Side-chain swaps in a minibinder against a Bet v I/Major latex protein

The target was a Bet v I/Major latex protein domain-containing protein from Brassicaceae.

Target sequence: MAEEASSLVGIIETTVEVKSTPEKLHDMLVGKKHHIPSASPSLVHGYGEARVMKERIESIDPENNRATYRVLEGDLMNEYKSFVVTFQVTPKEGEPGSVLHWHFEYEKINEQVAHPETLLQFAVEVSKEIDAHLMSEE

Starting binder: MEESVFVLSPEAQKAMDKELEEMQKELKISKEIKEEARKEFIYAFFFFFGVDGFTSFDDAIPFLARVLRRYYKRNQ

A model of the two together, with the target as the first chain:
């Protein structure tokens, strides 16, 4: 096996402390998978073309409040040969609240592409907003 | 093969671009940073809100724009 393992492969991850239960957070984050906005562009074709992304649902595991998605097509593939997202929510031990874990595993198309740290930070910020929303309900 | 297909319409892209213009003016960021922010906005849309079952384009775009503004204000 060659020692020259690809320096293009990366894993970055982070955690977010949240107040909602693991089940509520998991359900909210997974719920996005089945909504495809419909549009009728029959009047203005071609201009301002729609952007499309495809992903494969690798697993949805509500028992463990985890899900994994692999990006197959879309703008992200202009920078990455592969991109796999896993999130999981676990309860805090002995305390109210939960820990939301984000894990990005990817391969860059070349060395000039940045690691996706900005997107990971956006996941943190989005997680906090979702948690605040869930806490505002009942 | 379980695949999901997500669409960012031209109308949503126009709304996104309007938010980016306003952010650029407010934060006085360079054209290069705005273009990077646009790329990140599109990525975030597809990862987090482009296909969620609870919002329309009108809800998702302003929400993500708020997150982006906070990020670029804090980190620039």
């Amino acid at each position: 096996m060659a020692e020259e393992a690809s320096s293009l492969v990366g894993i970055i991850e982070t955690t977010v402390e949240v107040k909602s239960t693991p089940e509520k957070l998991h359900d909210m984050l997974v719920g996005k998978k089945h909504h495809i906005p419909s549009a009728s562009p029959s009047l203005v074709h071609g201009y301002g073309e729609a952007r499309v992304m495809k992903e494969r649902i690798e697993s949805i595991d509500p028992e463990n409040n985890r899900a994994t998605y692999r990006v197959l097509e879309g703008d992200l593939m202009n920078e990455y040969k592969s991109f796999v997202v896993t999130f999981q929510v676990t309860p805090k031990e002995g305390e109210p609240g939960s820990v939301l874990h984000w894990h990005f595993e990817y391969e860059k198309i070349n060395e000039q592409v940045a690691h996706p740290e900005t997107l990971l930070q956006f996941a943190v910020e989005v997680s906090k907003e979702i948690d605040a929303h869930l806490m505002s309900e009942e | 093969m379980e695949e999901s297909v997500f669409v960012l319409s031209p109308e949503a892209q126009k709304a996104m671009d309007k938010e980016l213009e306003e952010m650029q003016k407010e934060l006085k960021i360079s054209k290069e940073i705005k273009e990077e922010a646009r790329k990140e906005f599109i990525y975030a849309f597809f990862f987090f809100f482009g296909v969620d079952g609870f919002t329309s384009f009108d809800d998702a775009i302003p929400f993500l724009a708020r997150v982006l503004r906070r990020y670029y204000k804090r980190n620039q």

Every structure here, and every gain, loss or tie in binding, is a computed estimate rather than a measurement.

The first mutant combined Val7Trp, Leu8Val, Phe48Asn and Leu68His. The binder's Val7 had grazed the target's Val52, Leu8 and Leu68 had met its Arg51 and Phe122, and Phe48 had nestled against its Trp102, Phe122, Ala123 and Val126. Predicted binding deteriorated sharply relative to the starting design, the first incumbent. Trp7 added packing and positions 8 and 68 kept their partners, but Asn48 hardly touched anything. A small polar group at that greasy site was the likeliest cost.

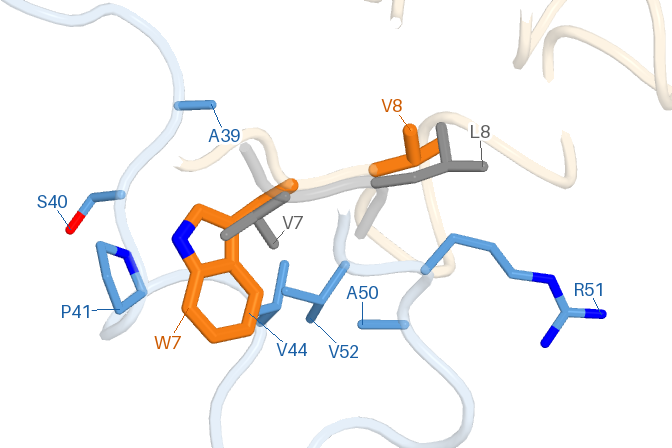
Val7Trp and Leu8Val near the target's Pro41, Val44, Arg51 and Val52, with old side chains gray, new ones orange and target residues blue. Each close-up shows one of several predicted models, with close polar atoms joined by dashes; the discussion ignores those that don't recur across predictions.

Next came Glu3Arg and Arg38Glu, where Glu3 had leaned on the target's Leu72 and Arg38 had sat near its like-charged Arg51. The binder ended up weaker in the prediction. Arg3 kept Leu72, but Glu38 found no lasting partner, and the binder's Gln13 lost some of its hold. Removing an apparent repulsion did not guarantee a salt bridge.

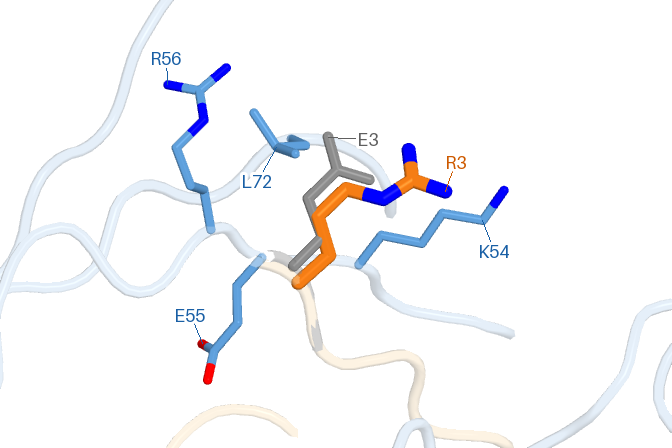
Glu3Arg beside the target's Lys54, Arg56 and Leu72.

Phe54Leu and Tyr72Ala replaced a loop residue with no steady target contact and a helix residue that brushed the target's Phe122. This mutant was impaired in modelled binding. Neither new residue engaged the target, and the binder's Tyr71 left Phe122. The old rings may have supported the binder's own shape, though the contacts explain little.

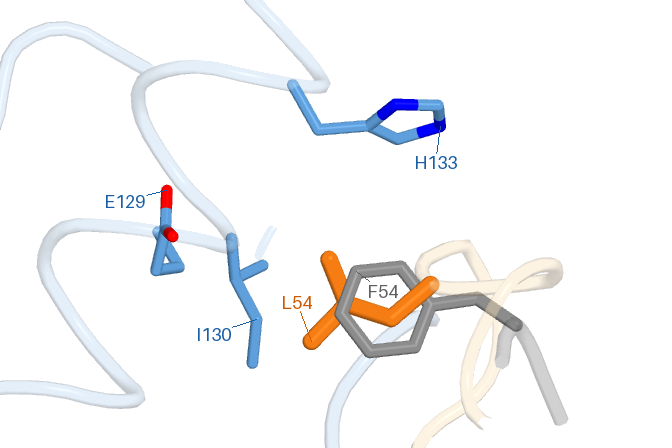
Phe54Leu near the target's Glu129, Ile130 and His133, with the old binder laid onto the new pose.

Phe6Leu came with Phe47Gly. Phe6 had covered the target's Met53 and Glu55, while Phe47 had reached its Val71, Leu76, Phe83, Val85, Phe104 and Leu119. The computed verdict was destabilizing for binding. Leu6 kept Met53 and the backbone pairing, but Gly47 left the hydrophobic pocket empty, probably the larger loss.

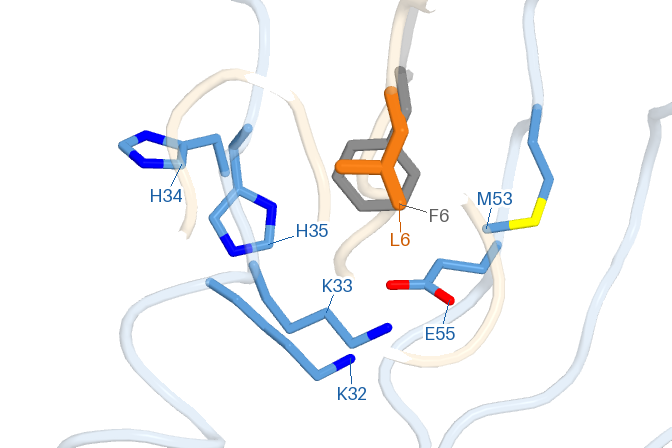
Phe6Leu by the target's Met53 and Glu55.

Glu40Asp and Gly53Ala changed a residue lying on the target's Thr118 and Phe122 and a loop glycine without a regular partner. Predicted affinity decreased. Ala53 picked up the target's Met28, while Asp40 kept only Thr118. Aspartate perhaps offered too little nonpolar surface there.

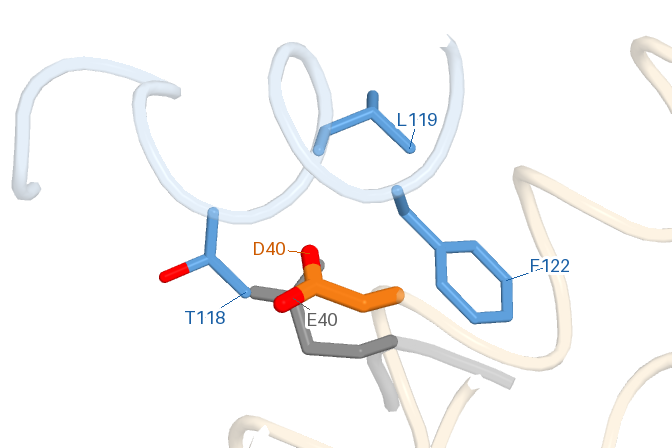
Glu40Asp near the target's Thr118, Leu119 and Phe122.

In the Lys39Ser and Ile42Val mutant, the swaps fell on a salt bridge to the target's Glu79 and on packing against its Arg51 and Asp75. Modelled binding declined. Val42 retained both partners, whereas Ser39 had none, pointing to the lost charge pair.

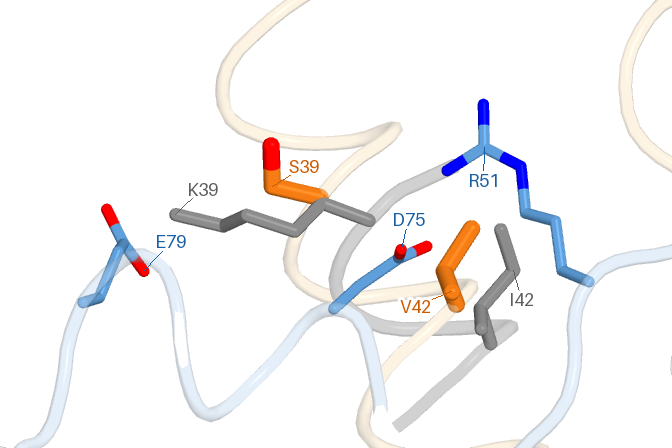
Ile42Val and Lys39Ser opposite the target's Arg51, Asp75 and Glu79.

Val5Leu was paired with Arg70Ser. Val5 had rested on the target's Lys54, and Arg70 had formed a salt bridge with its Glu129. The binder came out weaker by prediction. Leu5 spread onto the target's Pro41 and Val52, but Ser70 lost touch. The extra packing apparently could not pay for the bridge.

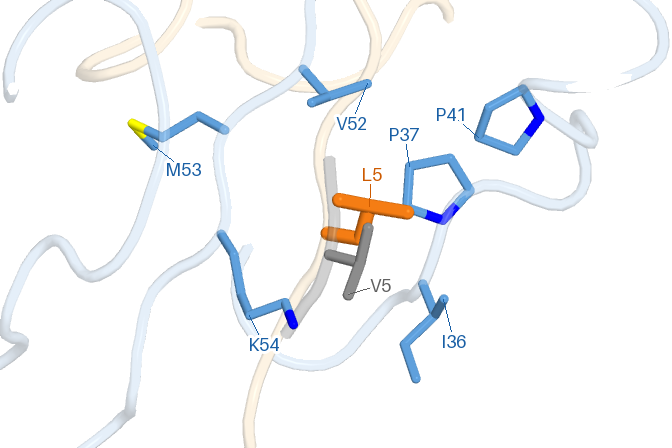
Val5Leu among the target's Pro41, Val52 and Lys54.

Glu2Tyr, Ser4Gly, Glu40Asp and Phe63Tyr went in together. Glu2 and Ser4 had paired with the target's backbone at Ile57 and Glu55, with Ser4 also bonding to its Lys33. Glu40 had touched the target's Thr118 and Phe122, and Phe63 its Val126 and Glu129. Computed binding was impaired. Tyr2 added packing and the backbone pairing survived, but Gly4 dropped Lys33 and Tyr63 left Val126, either a plausible cost. Asp40 kept Phe122 this time, so losing that contact could not explain both aspartate results.

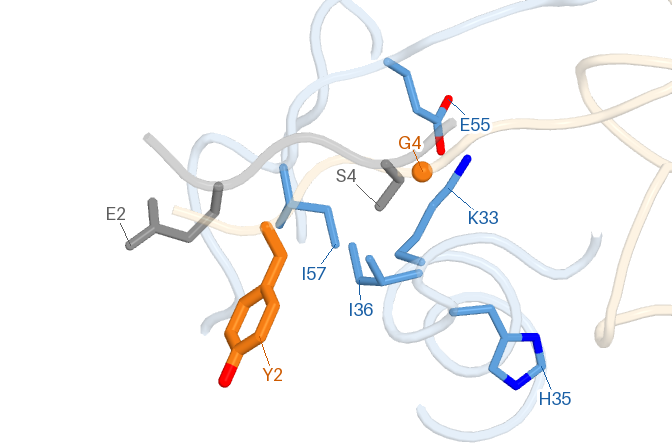
Ser4Gly and Glu2Tyr along the target's Lys33, Ile36, Glu55 and Ile57.

Val51Phe and Tyr71Gln followed. Val51 had touched the target's Lys32, and Tyr71 had hydrogen-bonded to its Thr118 while covering Gln121 and Phe122. The pair was predicted to destabilize binding. Phe51 reached the target's Leu29, Val126 and Ile130, and Gln71 kept similar partners to tyrosine. The contacts offer no clear explanation.

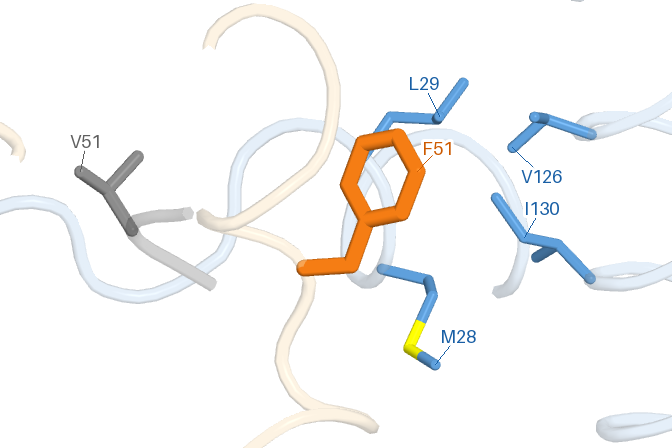
Val51Phe near the target's Leu29, Val126 and Ile130, with the old binder laid onto the new pose.

The next mutant carried Ser4Arg, Pro10Ala, Phe46Gln and Val67Ala. Ser4 had bonded to the target's Lys33 and Glu55, Pro10 had lain on its Gly48 to Ala50 loop, Phe46 on its Arg51 to Met53 strand, and Val67 on its Glu125. Predicted affinity increased, making this the incumbent. Arg4 stretched across the target's His35, Glu55 and Ile57, Gln46 hydrogen-bonded to its backbone at Lys54 and Glu73, and Ala67 settled against its Phe122, Glu125 and Val126. Ala10 mostly let go. Satisfied backbone groups and a closer helix fit may both have helped, though no swap was isolated.

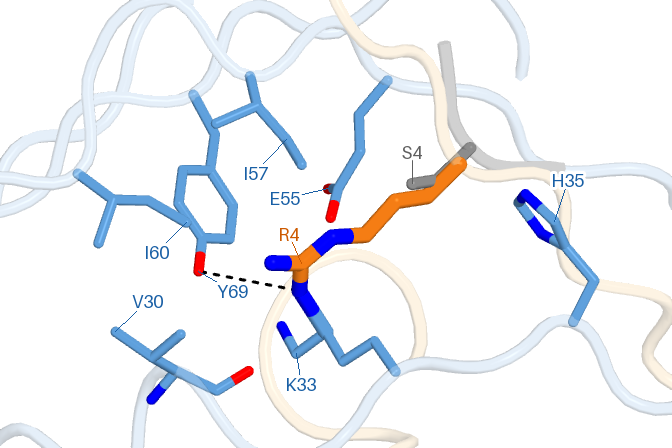
Ser4Arg among the target's Val30, His35, Glu55 and Ile57.

Arg4Tyr and Val5Asn altered that arginine, which had also bonded to the target's Val30 backbone, and the valine on its Lys54. Modelled binding persisted about unchanged, and the incumbent stayed. Tyr4 hydrogen-bonded to the target's Glu55 and covered Ile57, while Asn5 kept Lys54. Position 4 seemed not to need a positive charge.

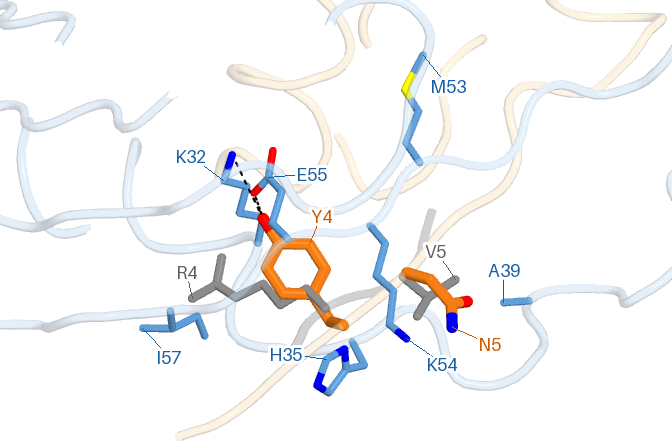
Arg4Tyr and Val5Asn beside the target's Lys54, Glu55 and Ile57.

Met1Phe, Gln13Trp, Ile42Trp and Phe47Tyr were then combined. Met1 had touched the target's Arg56 and Glu58, Gln13 had hydrogen-bonded to its Glu49 and Arg51, Ile42 had met its Arg51 and Asp75, and Phe47 had filled the pocket. The binder was predicted to be much weaker. Trp42 gained contacts, but Trp13 lost the hydrogen bonds, and Tyr47 shifted from the target's Leu76 and Phe83 toward Trp102 and Phe104. Burying a hydroxyl may have added to the penalty.

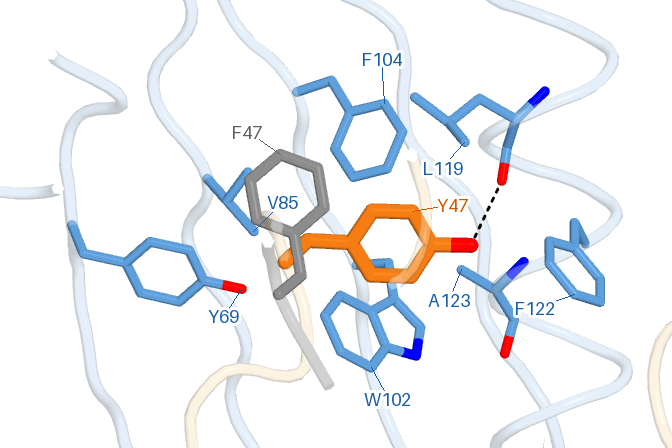
Phe47Tyr among the target's Val85, Trp102, Phe104 and Leu119.

Arg4Gln and Leu68Gln revisited the arginine over the target's Glu55 and Ile57 and the leucine on its Phe122. Computed binding was essentially unchanged, so neither was kept. Gln4 hydrogen-bonded to Glu55 and still touched Ile57, and Gln68 stayed on Phe122. Position 68 evidently tolerated a polar residue, which strengthened the suspicion against Asn48 in the first mutant.

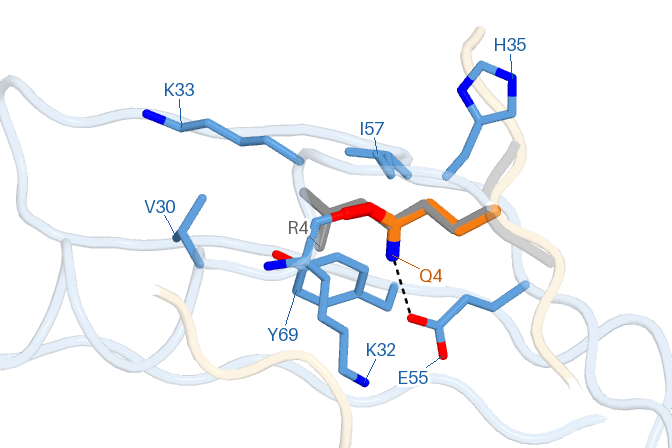
Arg4Gln next to the target's Glu55 and Ile57.

Ser9Pro came with Phe63Met. Ser9 had skimmed the target's Ala50, and Phe63 by then lay on its Glu129, Ile130 and His133. The predicted verdict was stabilizing for binding, and this mutant became the incumbent. Pro9 remained peripheral, while Met63 regained the target's Val126. Flexible methionine may have fitted that helix better than a ring, or proline may have stiffened the binder's turn.

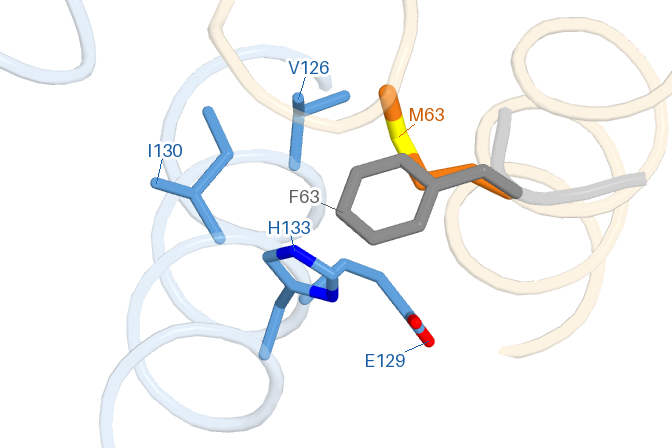
Phe63Met facing the target's Val126, Glu129, Ile130 and His133.

Glu40Ile, Tyr43Ala, Phe47Ala and Val51Gly came next. Glu40 had touched the target's Thr118 and Phe122, Tyr43 had bonded to its Glu79 and covered Asp75, Leu76 and Leu119, Phe47 had occupied the pocket, and Val51 now met its Met28, Leu29 and Ile130. Predicted affinity fell steeply. Ile40 added Leu119, but Ala43 lost Glu79, Ala47 vacated the pocket and Gly51 lost contact. Stripping so much buried surface probably swamped any benefit at position 40.

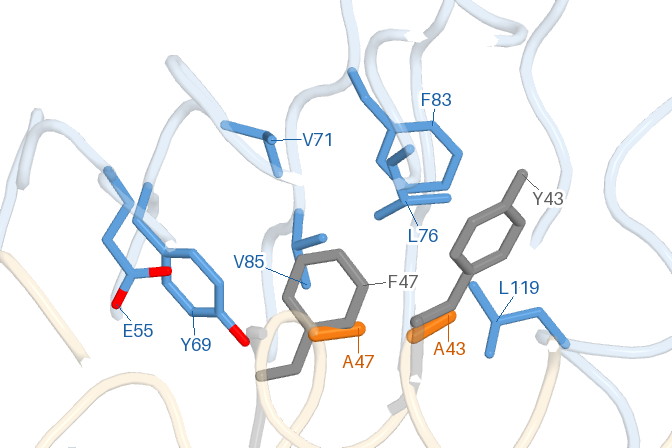
Phe47Ala and Tyr43Ala near the target's Val71, Leu76, Phe83, Val85 and Leu119.

Val51Gly returned alongside Asp52Asn. Val51 had packed against the target's Met28, Leu29 and Ile130, and Asp52 had made a backbone bond to its Met28 and a salt bridge to its Lys32. Modelled binding deteriorated. Both new residues only skimmed the target, and the binder's Gly50 lost its backbone bond to Lys32, suggesting the whole loop had loosened.

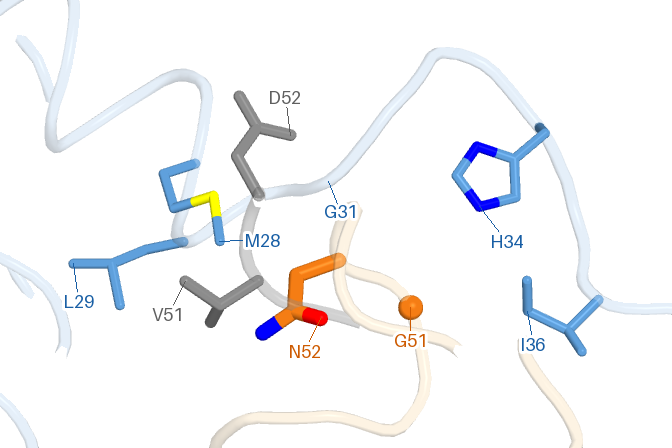
Val51Gly and Asp52Asn by the target's Met28, Leu29 and Gly31, with the old binder laid onto the new pose.

Lys39Met and Phe57Leu replaced the lysine paired with the target's Glu79 and a ring with no consistent target contact. The binder again ended up weaker in the prediction. Leu57 grazed the target's Ser38, and Met39 moved to its Asp75. Together with the serine result, this suggested that the charge mattered, since length alone did not suffice.

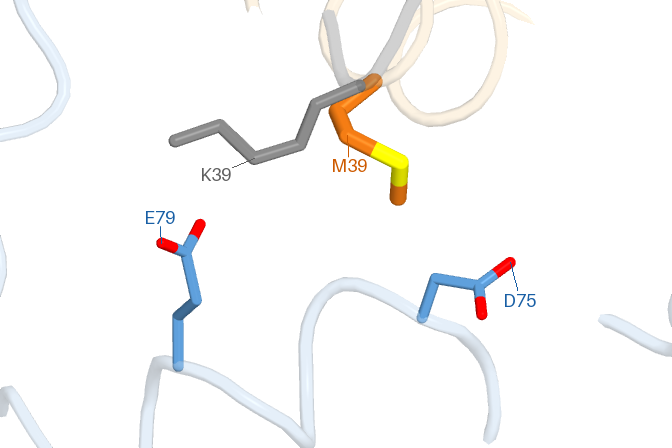
Lys39Met opposite the target's Asp75 and Glu79.

Leu8Met was combined with Glu40Val. Leu8 had paired with the target's Arg51 backbone and touched Arg51 and Met53, and Glu40 had rested on its Thr118 and Phe122. Computed binding improved, giving a new incumbent. Met8 kept the backbone bond and Met53, while Val40 added Leu119, as isoleucine had. A nonpolar side chain probably suited that patch better than an acid, though Met8 may share the credit.

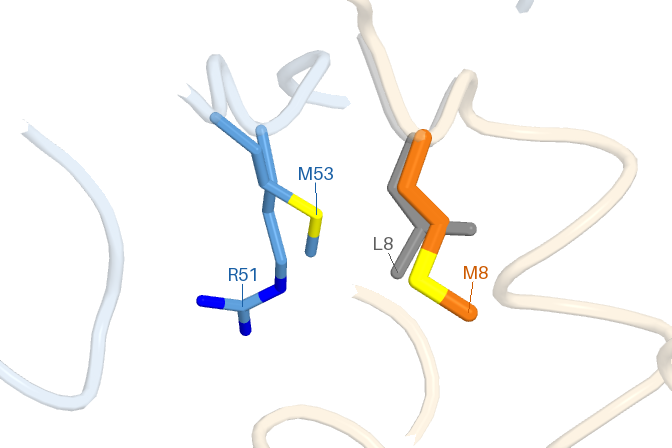
Leu8Met beside the target's Arg51 and Met53.

That mutant was the best overall and was predicted to bind far better than the start, with a confidently modelled interface. It carried Ser4Arg, Leu8Met, Ser9Pro, Pro10Ala, Glu40Val, Phe46Gln, Phe63Met and Val67Ala.

Final binder: MEERVFVMPAEAQKAMDKELEEMQKELKISKEIKEEARKVFIYAFQFFFGVDGFTSFDDAIPMLARALRRYYKRNQ

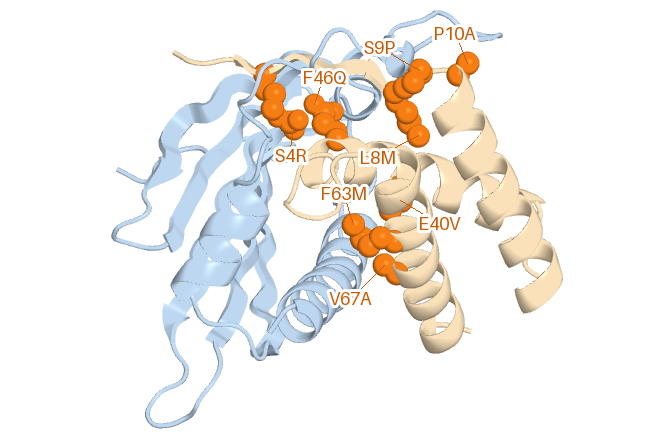
The final complex, with the target pale blue, the binder pale orange and side chains that differ from the start as orange spheres.

The predictions favored a binder that paired its first strand with the target's Arg51 to Ile57 stretch and filled the hydrophobic cavity alongside. That meant phenylalanine at binder position 47 against the target's Leu76, Phe83 and Val85, and at 48 against its Trp102 and Val126, with Tyr43 bonding to its Glu79 and Val51 and Asp52 holding the loop by its Met28. The binder's Gln13 and Gln46 supplied hydrogen bonds, and position 4 accepted arginine, tyrosine or glutamine.

Along the target's last helix, the predictions favored valine at binder position 40, methionine at 63 and alanine at 67, with positive charges at 39 and 70 facing the target's Glu79 and Glu129. They disfavored mutants that shrank the buried rings or made them more polar, put glycine at 51 or broke those salt bridges. Since every swap was tested in company, each preference remains an inference.